The target is a metal-sulfur cluster assembly factor from Bacteroidota, possibly a single domain of the full protein. The site is built mostly from loops, with flanking helices, and mixes exposed hydrophobic side chains with charged ones.

Target sequence: MEIAFNDPRYSDKAIVLTALHNVMDPELFVNIIDLGLVFNIEFKGERTIVITMTFSTRACPLSDSIKMGVRNVLSMAFPEYEVDIIVVWEPEWNFTMLTPEGRKLLGLDR

The binder is an antibody Fv with this starting sequence: VH: QVQLVQSGAEMKKPGASVKVSCKASGYTSKIPVIHWVRQAPGQGLEWMGWINLKSGITNYAQKFQDWVTMTRDTSINTAYMELRLRSDDTAVYYCARLALLGSNLVNEDWGQGTLVTVSS VL: DIQMTQSPSFLSASVGDRVTITCRASQGISSRLAWYQQKPGKAPKLLIYAASSLHRGVPSRFGGSGSGTEFTLTISSLQPEDFATYYCQQVYSYPRTFGPGTKVEIK

Predicted complex (target, then binder):
């Protein structure tokens, strides 16, 4: 996921992106940014962060753990903001969404 | 070549527990996840859960949630599955290594299986 | 949970026959389906992943197709070593679920 360098919220979105590197997928034990699970970071209104994301597999108990992780790291970085998480299943997660570091961590170097 | 070698057959009574080991050797992917699958005699395959060998994090099928404990020993690259046995738990217990193939998370390599027989 | 079914449950065939096995999911699973071969007393062996991709070392007489809810495993010319039980597995969601199996025997 890239943030446009002329985005008026560039600095805030960069902080969000960095914080989300601390959120781990419990099955693969790789952070959700390097797995390519985060599709968009948006600041709406005065005090809302909206995260659009997906999952590698539909797994109800594990998805709740990941979403809680997202809320926790963002509440530490932006304590006066509300966090909305939008889960999407299109596009379907696939290995091309991995970052270069994600591919390295999973042993898929190409 | 990845190999998963499991511990030997066990005979137990109802109410006892069994602990099956699964040692990975050879080249392994960087996805250190072992799935456990069982097969009752003459029956199909039943997924029990998985463990990540690096983190120790587990996910159990609801049916087994109160009965199974999966653990690991990272120093010897070994997964363990412990089950508190009932009379209908006679089965071959398999471990299998998770792999990412064609964007699917599938069980690529399988252990030889461990027969656990429960008899009164 | 996603239920998987297979048809037929049992199939009697001769060497050289074309064999077709069908797997159905209770809801759409995209192409997140694997096929396994299991011989008596042996562990399952991965044949096909992602509905249609042959795993390494699997003979080209094996083929897979389908998406969504209906999937097919085909053996184009049955060989003596292909007499086994075949299982599909959805890898779309947890819990993972397998089809009940299709046993292929000598006619």
């Amino acid at each position: 996921m890239e943030i446009a360098f002329n985005d008026p919220r560039y600095s805030d979105k960069a902080i969000v992106l960095t914080a989300l590197h601390n959120v781990m997928d419990p099955e693969l034990f790789v952070n959700i940014i390097d797995l390519g699970l985060v599709f968009n970071i948006e600041f709406k209104g005065e005090r809302t962060i909206v995260i659009t994301m997906t999952f590698s597999t539909r797994a109800c108990p594990l998805s709740d753990s990941i979403k809680m992780g997202v809320r926790n790291v963002l509440s530490m970085a932006f304590p006066e903001y509300e966090v909305d998480i939008i889960v999407v299943w299109e596009p379907e997660w696939n290995f091309t969404m991995l970052t270069p570091e994600g591919r390295k961590l999973l042993g898929l170097d190409r | 070549q990845v190999q998963l070698v499991q511990s030997g057959a066990e005979m137990k009574k109802p109410g006892a527990s069994v602990k099956v080991s699964c040692k990975a050797s050879g080249y392994t992917s960087k996805i250190p996840v072992i799935h456990w699958v069982r097969q009752a005699p003459g029956q199909g395959l039943e997924w029990m859960g998985w463990i990540n060998l690096k983190s120790g994090i587990t996910n159990y099928a609801q049916k087994f949630q109160d009965w199974v404990t999966m653990t690991r020993d990272t120093s010897i690259n070994t997964a363990y599955m412990e089950l508190r046995l009932r009379s209908d738990d006679t089965a071959v217990y398999y471990c299998a290594r998770l792999a990412l193939l064609g964007s699917n998370l599938v069980n690529e390599d399988w252990g030889q299986g461990t027969l656990v027989t429960v008899s009164s | 949970d996603i239920q998987m079914t297979q048809s037929p449950s049992f199939l009697s065939a001769s060497v050289g026959d074309r064999v077709t096995i069908t797997c159905r999911a209770s809801q759409g699973i995209s192409s997140r389906l694997a096929w396994y071969q299991q011989k008596p007393g042996k562990a399952p062996k991965l044949l096909i992943y992602a509905a249609s991709s042959l795993h390494r070392g699997v003979p080209s007489r094996f083929g897979g197709s389908g998406s969504g809810t209906e999937f097919t495993l085909t053996i184009s010319s049955l060989q003596p070593e292909d007499f086994a039980t075949y299982y599909c597995q959805q890898v779309y969601s947890y819990p993972r679920t397998f089809g009940p199996g299709t046993k292929v025997e000598i006619k």

Binder residues carry the prefix H: (heavy chain) or L: (light chain), target residues carry none, and numbering runs sequentially along each chain. All structures and outcomes here are computed predictions, not laboratory measurements. Each step mutates the current lead, the best design so far, and is compared with it.

## Step 1: H:K30R/H:L98M/L:H55Q

H:K30, in CDR-H1, rests against G107. H:L98, in CDR-H3, only grazes E27, and L:H55, in CDR-L2, has no lasting target contact.

The variant ranks better and becomes the current lead. H:R30 lies against both L106 and G107, H:M98 packs on E27, and H:I57 picks up L62, while L:Q55 stays out of contact. Arginine's broad tip and methionine's flexible chain may fill the interface more fully, but no single mutation can take the credit.

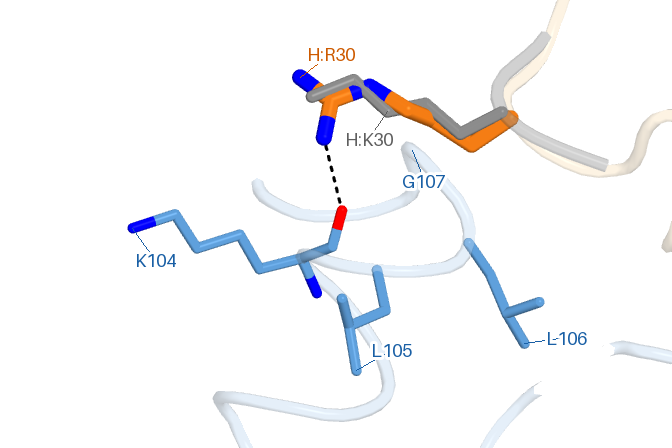
H:K30R beside target residues K104 to G107, with the old side chain in gray, the new one in orange and the target in blue. Dashes in these pictures mark polar contacts in a single prediction; a bond that most other predictions lack is treated as absent in the text.

## Step 2: H:R30K/H:P32Q/H:M98L

This step reverts H:R30, which touches L106 and G107, and H:M98, which touches E27. It also replaces H:P32, a CDR-H1 residue with no stable target contact.

The combination is predicted to be tolerated, ranking about level with the current lead, which stays. H:K30 spans L105 to G107 and forms a backbone hydrogen bond with L106. H:L98 still meets E27, and H:Q32 makes no steady contact. Elsewhere, H:I57 loses L62 and L:Y94 loses C60, so gains and losses may cancel.

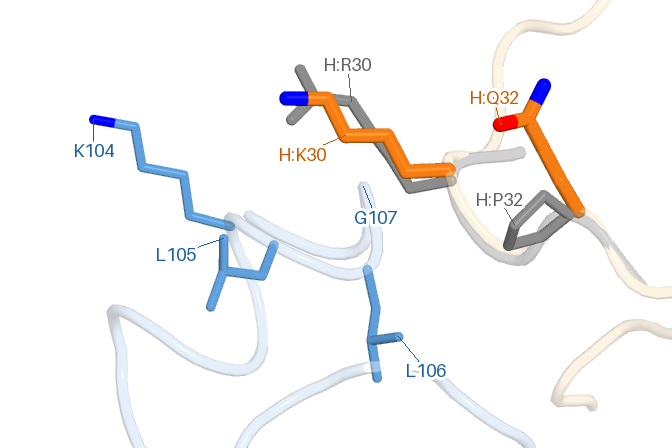
H:R30K/H:P32Q near target residues K104 to G107.

## Step 3: L:Y94F

L:Y94, in CDR-L3, hydrogen-bonds to E27, packs against E27, T57 and C60, and pairs its backbone with that of R58. Phenylalanine keeps the ring and drops the hydroxyl.

The mutant is expected to be a much weaker binder, and its placement on the target is uncertain. Since only the hydroxyl is removed, its bond to E27 probably matters a great deal.

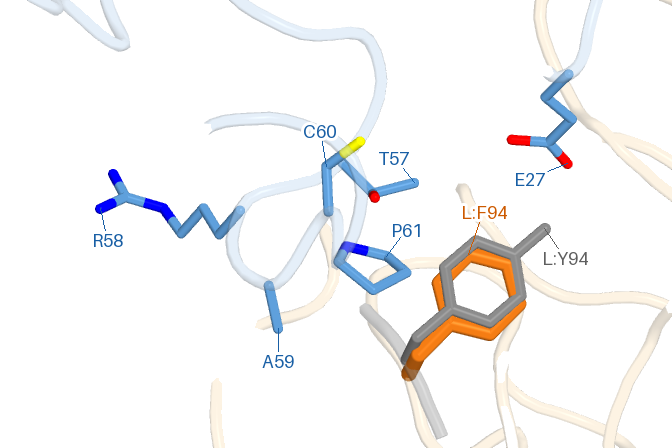
L:Y94F with target E27 and the stretch from T57 to P61.

## Step 4: H:N52M/L:Y94R

H:N52, in CDR-H2, hydrogen-bonds to the backbone of E27, the same residue that L:Y94 engages from the light chain.

This pair ranks far worse, with no reliable binding geometry. Methionine cannot replace the asparagine's hydrogen bond, and arginine, although opposite in charge to E27, has a very different shape from tyrosine. Either change could be responsible.

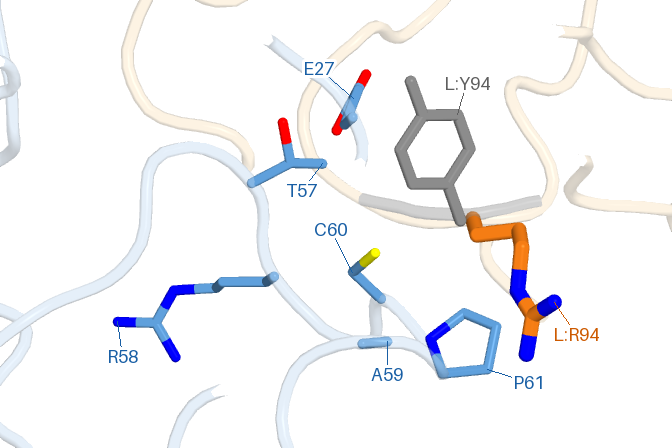
L:Y94R, laid onto the earlier design's pose, beside target E27 and T57 to P61.

## Step 5: H:N59F/L:S30Y/L:Y94I

H:N59, in CDR-H2, sits against P61, and L:S30, in CDR-L1, hydrogen-bonds to E92. L:Y94 bridges E27 and the loop around R58.

The variant is predicted to bind more weakly. H:F59 covers P61 and L62, while H:I57 loses L62. L:Y30 packs on E90 and E92 and hydrogen-bonds to E90. L:I94 keeps the backbone bond to R58 and touches T57 and A59, but no longer reaches E27. The new aromatic contacts may partly offset that loss, which would explain why a pose survives here without the tyrosine.

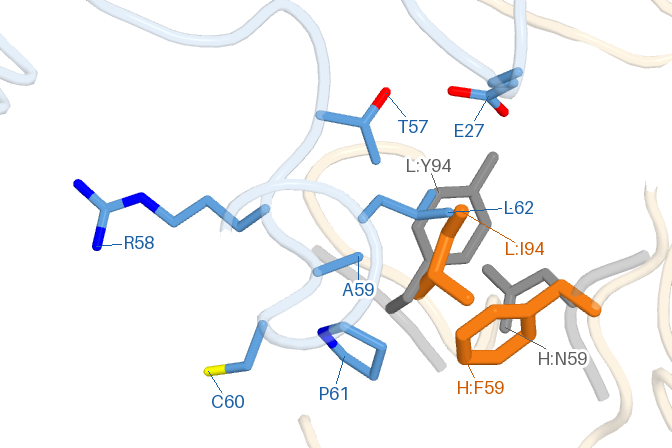
L:Y94I and H:N59F with target E27 and T57 to L62.

## Step 6: L:R96P

L:R96, in CDR-L3, makes only glancing contact with T57.

Proline here is predicted to be highly damaging. It has no steady target contact, and H:I57 loses L62, but such small changes do not explain the result. Proline restricts the backbone and may distort the loop that presents L:Y94, or the arginine may have a supporting role within the Fv.

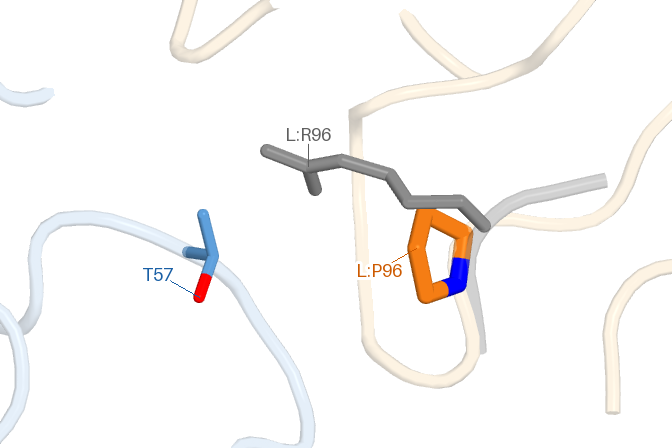
L:R96P near target T57.

## Step 7: H:N59E/H:L105I/L:Y94W

H:N59 touches P61, H:L105 in CDR-H3 packs against L28, and L:Y94 contacts E27 and T57, R58 and C60.

Together the mutations rank far worse, and the complex has no well-defined arrangement. Tryptophan is bulkier than tyrosine and places its hydrogen-bond donor elsewhere, glutamate brings charge next to the nonpolar P61, and isoleucine branches closer to the backbone than leucine. Their effects cannot be separated.

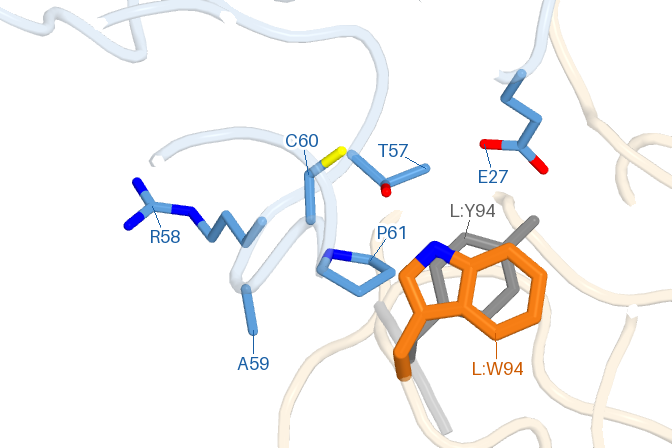
L:Y94W beside target E27 and T57 to P61.

## Step 8: L:Y94D

Aspartate replaces the tyrosine that bonds to E27 and lies against T57 and C60.

Binding is predicted to be much weaker, and no dependable pose emerges. Aspartate is probably too short to reproduce the ring's packing, and it would put a negative charge near E27 in place of a hydrogen-bond donor.

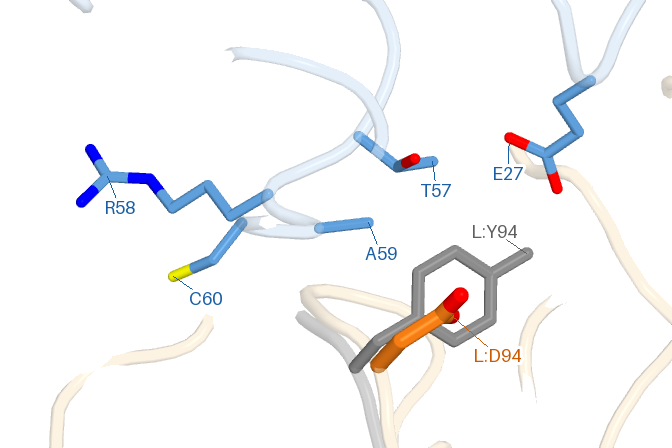
L:Y94D with target E27 and T57 to C60.

## Step 9: H:L105E

H:L105 makes a leucine-to-leucine contact with target L28.

With glutamate there, the design is expected to be a far weaker binder and cannot be placed with confidence. A carboxylate is costly to bury against a hydrophobic side chain, and nearby E27 may repel it.

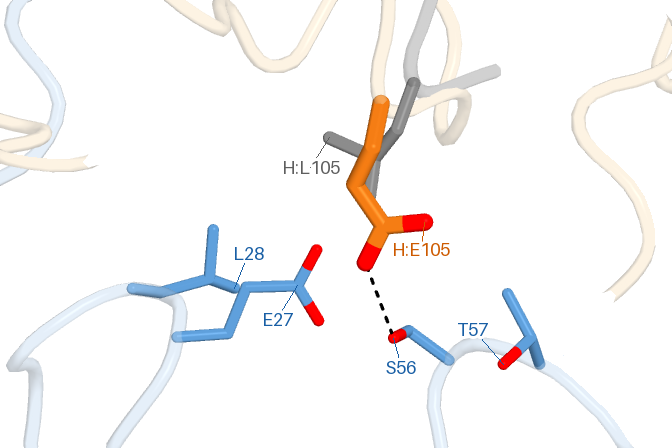
H:L105E among target E27, L28, S56 and T57.

## Step 10: H:I31W

H:I31, in CDR-H1, packs against L28 and L106.

The tryptophan variant ranks far worse. Yet H:W31 touches both leucines and adds a hydrogen bond to the backbone of L106, so the contacts do not account for the drop. One possibility is that the large ring strains a space suited to a compact side chain.

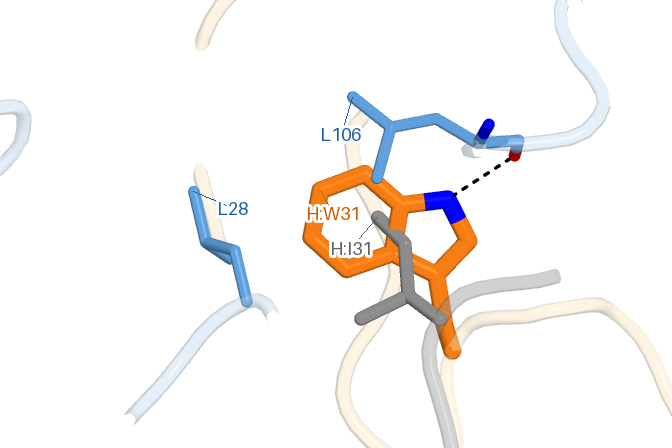
H:I31W next to target L28 and L106.

## Step 11: H:I31R/H:L105E

Both original residues touch L28, and H:I31 also touches L106.

This double mutation is predicted to be damaging, though less so than H:L105E alone. H:R31 merely brushes L106. H:E105 hydrogen-bonds to S56 and T57 but sits close to the like charge of E27, while H:M98 loses E27 and H:L100 loses L108. The arginine may offset some of the added negative charge, but the new polar bonds apparently do not repay the lost packing.

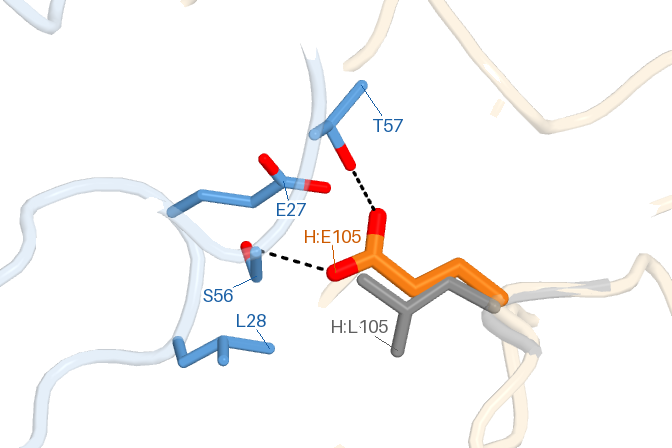
H:L105E, from the double mutant, with target E27, L28, S56 and T57.

## Step 12: H:S103N

H:S103, in CDR-H3, rests on N94 and hydrogen-bonds to the backbone of F95.

Asparagine yields what is expected to be a weaker binder. It keeps both interactions and also packs on F95, so no lost contact explains the outcome. The smaller serine may simply make the bond with less crowding.

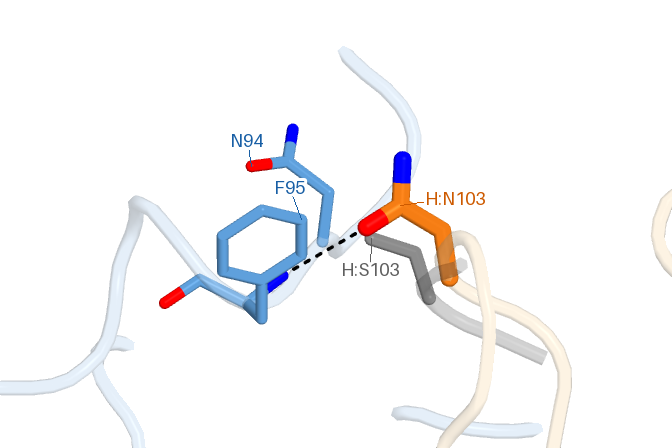
H:S103N beside target N94 and F95.

## Step 13: L:R32I/L:Y94H

L:R32, in CDR-L1, forms a salt bridge with E92 and a hydrogen bond to the backbone of W93. L:Y94 supplies the light chain's bond to E27.

The pair is predicted to bind much more weakly, leaving the docking unresolved. Isoleucine can make neither of the arginine's polar interactions, and histidine may be too short to stand in for tyrosine. The share due to each is unknown.

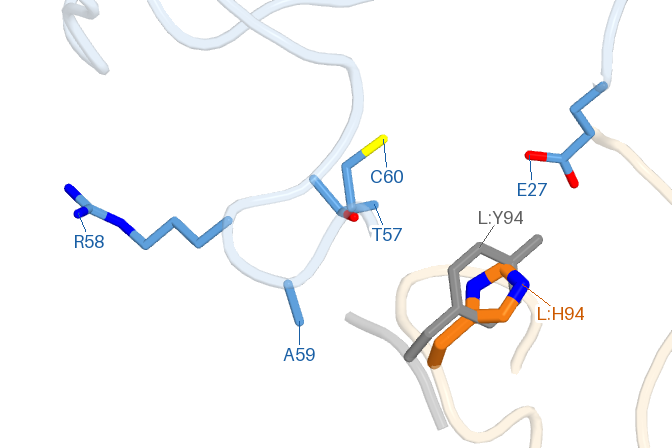
L:Y94H with target E27 and T57 to C60.

## Step 14: H:P32Y

H:P32 lies in CDR-H1, next to H:I31, without steadily touching the target.

Tyrosine is predicted to be advantageous, and this variant becomes the current lead. H:Y32 has no lasting target contact either, but H:R30 gains a backbone hydrogen bond with L106 and H:V33 now packs on E27. The benefit is probably indirect, through a reshaped loop. The same backbone bond appears alongside H:P32Q in step 2 without a net gain, so removing proline may be only part of the explanation.

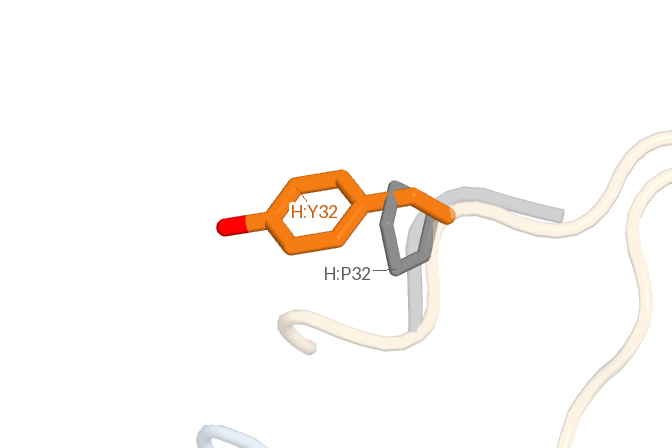
H:P32Y, with no target residue close enough to be drawn.

## Step 15: H:L105F/H:N107L

In the current lead, H:L105 only skims E27, L28, S56 and T57. H:N107, also in CDR-H3, has no stable target contact.

The variant is predicted to bind more tightly and takes over as the current lead. H:F105 packs against L28 and W93, while H:L107 remains off the target. The larger nonpolar ring plausibly fills a hydrophobic patch that glutamate suits poorly, although an indirect contribution from H:L107 cannot be excluded.

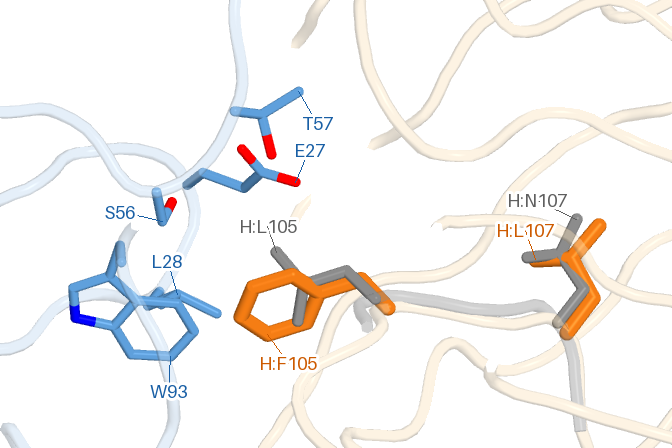
H:L105F/H:N107L with target E27, L28, S56, T57 and W93.

## What the predictions favor

The best design overall carries H:K30R/H:P32Y/H:L98M/H:L105F/H:N107L/L:H55Q. It ranks far better than the start, and its interface is predicted with confidence.

Final sequence: VH: QVQLVQSGAEMKKPGASVKVSCKASGYTSRIYVIHWVRQAPGQGLEWMGWINLKSGITNYAQKFQDWVTMTRDTSINTAYMELRLRSDDTAVYYCARMALLGSNFVLEDWGQGTLVTVSS VL: DIQMTQSPSFLSASVGDRVTITCRASQGISSRLAWYQQKPGKAPKLLIYAASSLQRGVPSRFGGSGSGTEFTLTISSLQPEDFATYYCQQVYSYPRTFGPGTKVEIK

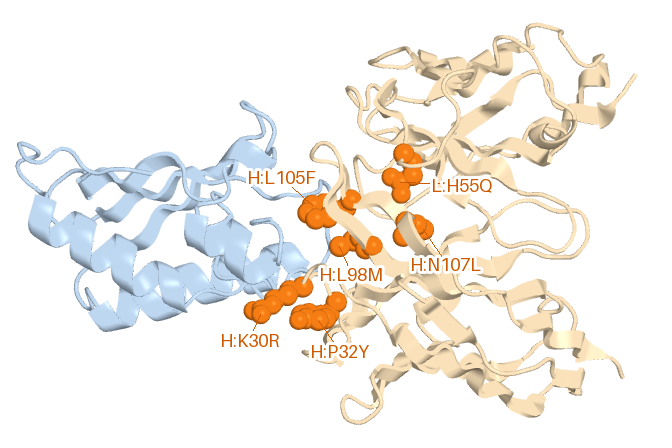
The whole final complex, with the target in pale blue, the binder in pale orange and the side chains that differ from the start as orange spheres.

The predictions favor a binder that surrounds E27. Tyrosine at L:94 bonds to it while pairing with the R58 backbone, and every variant replacing that tyrosine ranks worse. H:N52 holds the E27 backbone, with H:V33, H:W50 and H:M98 packed around the residue. L:R32 pairs with E92, although neither it nor H:N52 is tested alone.

The hydrophobic surface of L28, W93, L106 and L108 favors nonpolar partners of suitable size: phenylalanine at H:105 and isoleucine at H:31, with H:L100 alongside. A small serine at H:103 suits the F95 backbone, and tyrosine at H:32 appears to help from outside the interface.

The changes to avoid are negative charge near E27, tryptophan or arginine at H:31, asparagine at H:103 and proline at L:96. An added contact is not enough on its own, since several variants gain one and are still predicted to bind more weakly.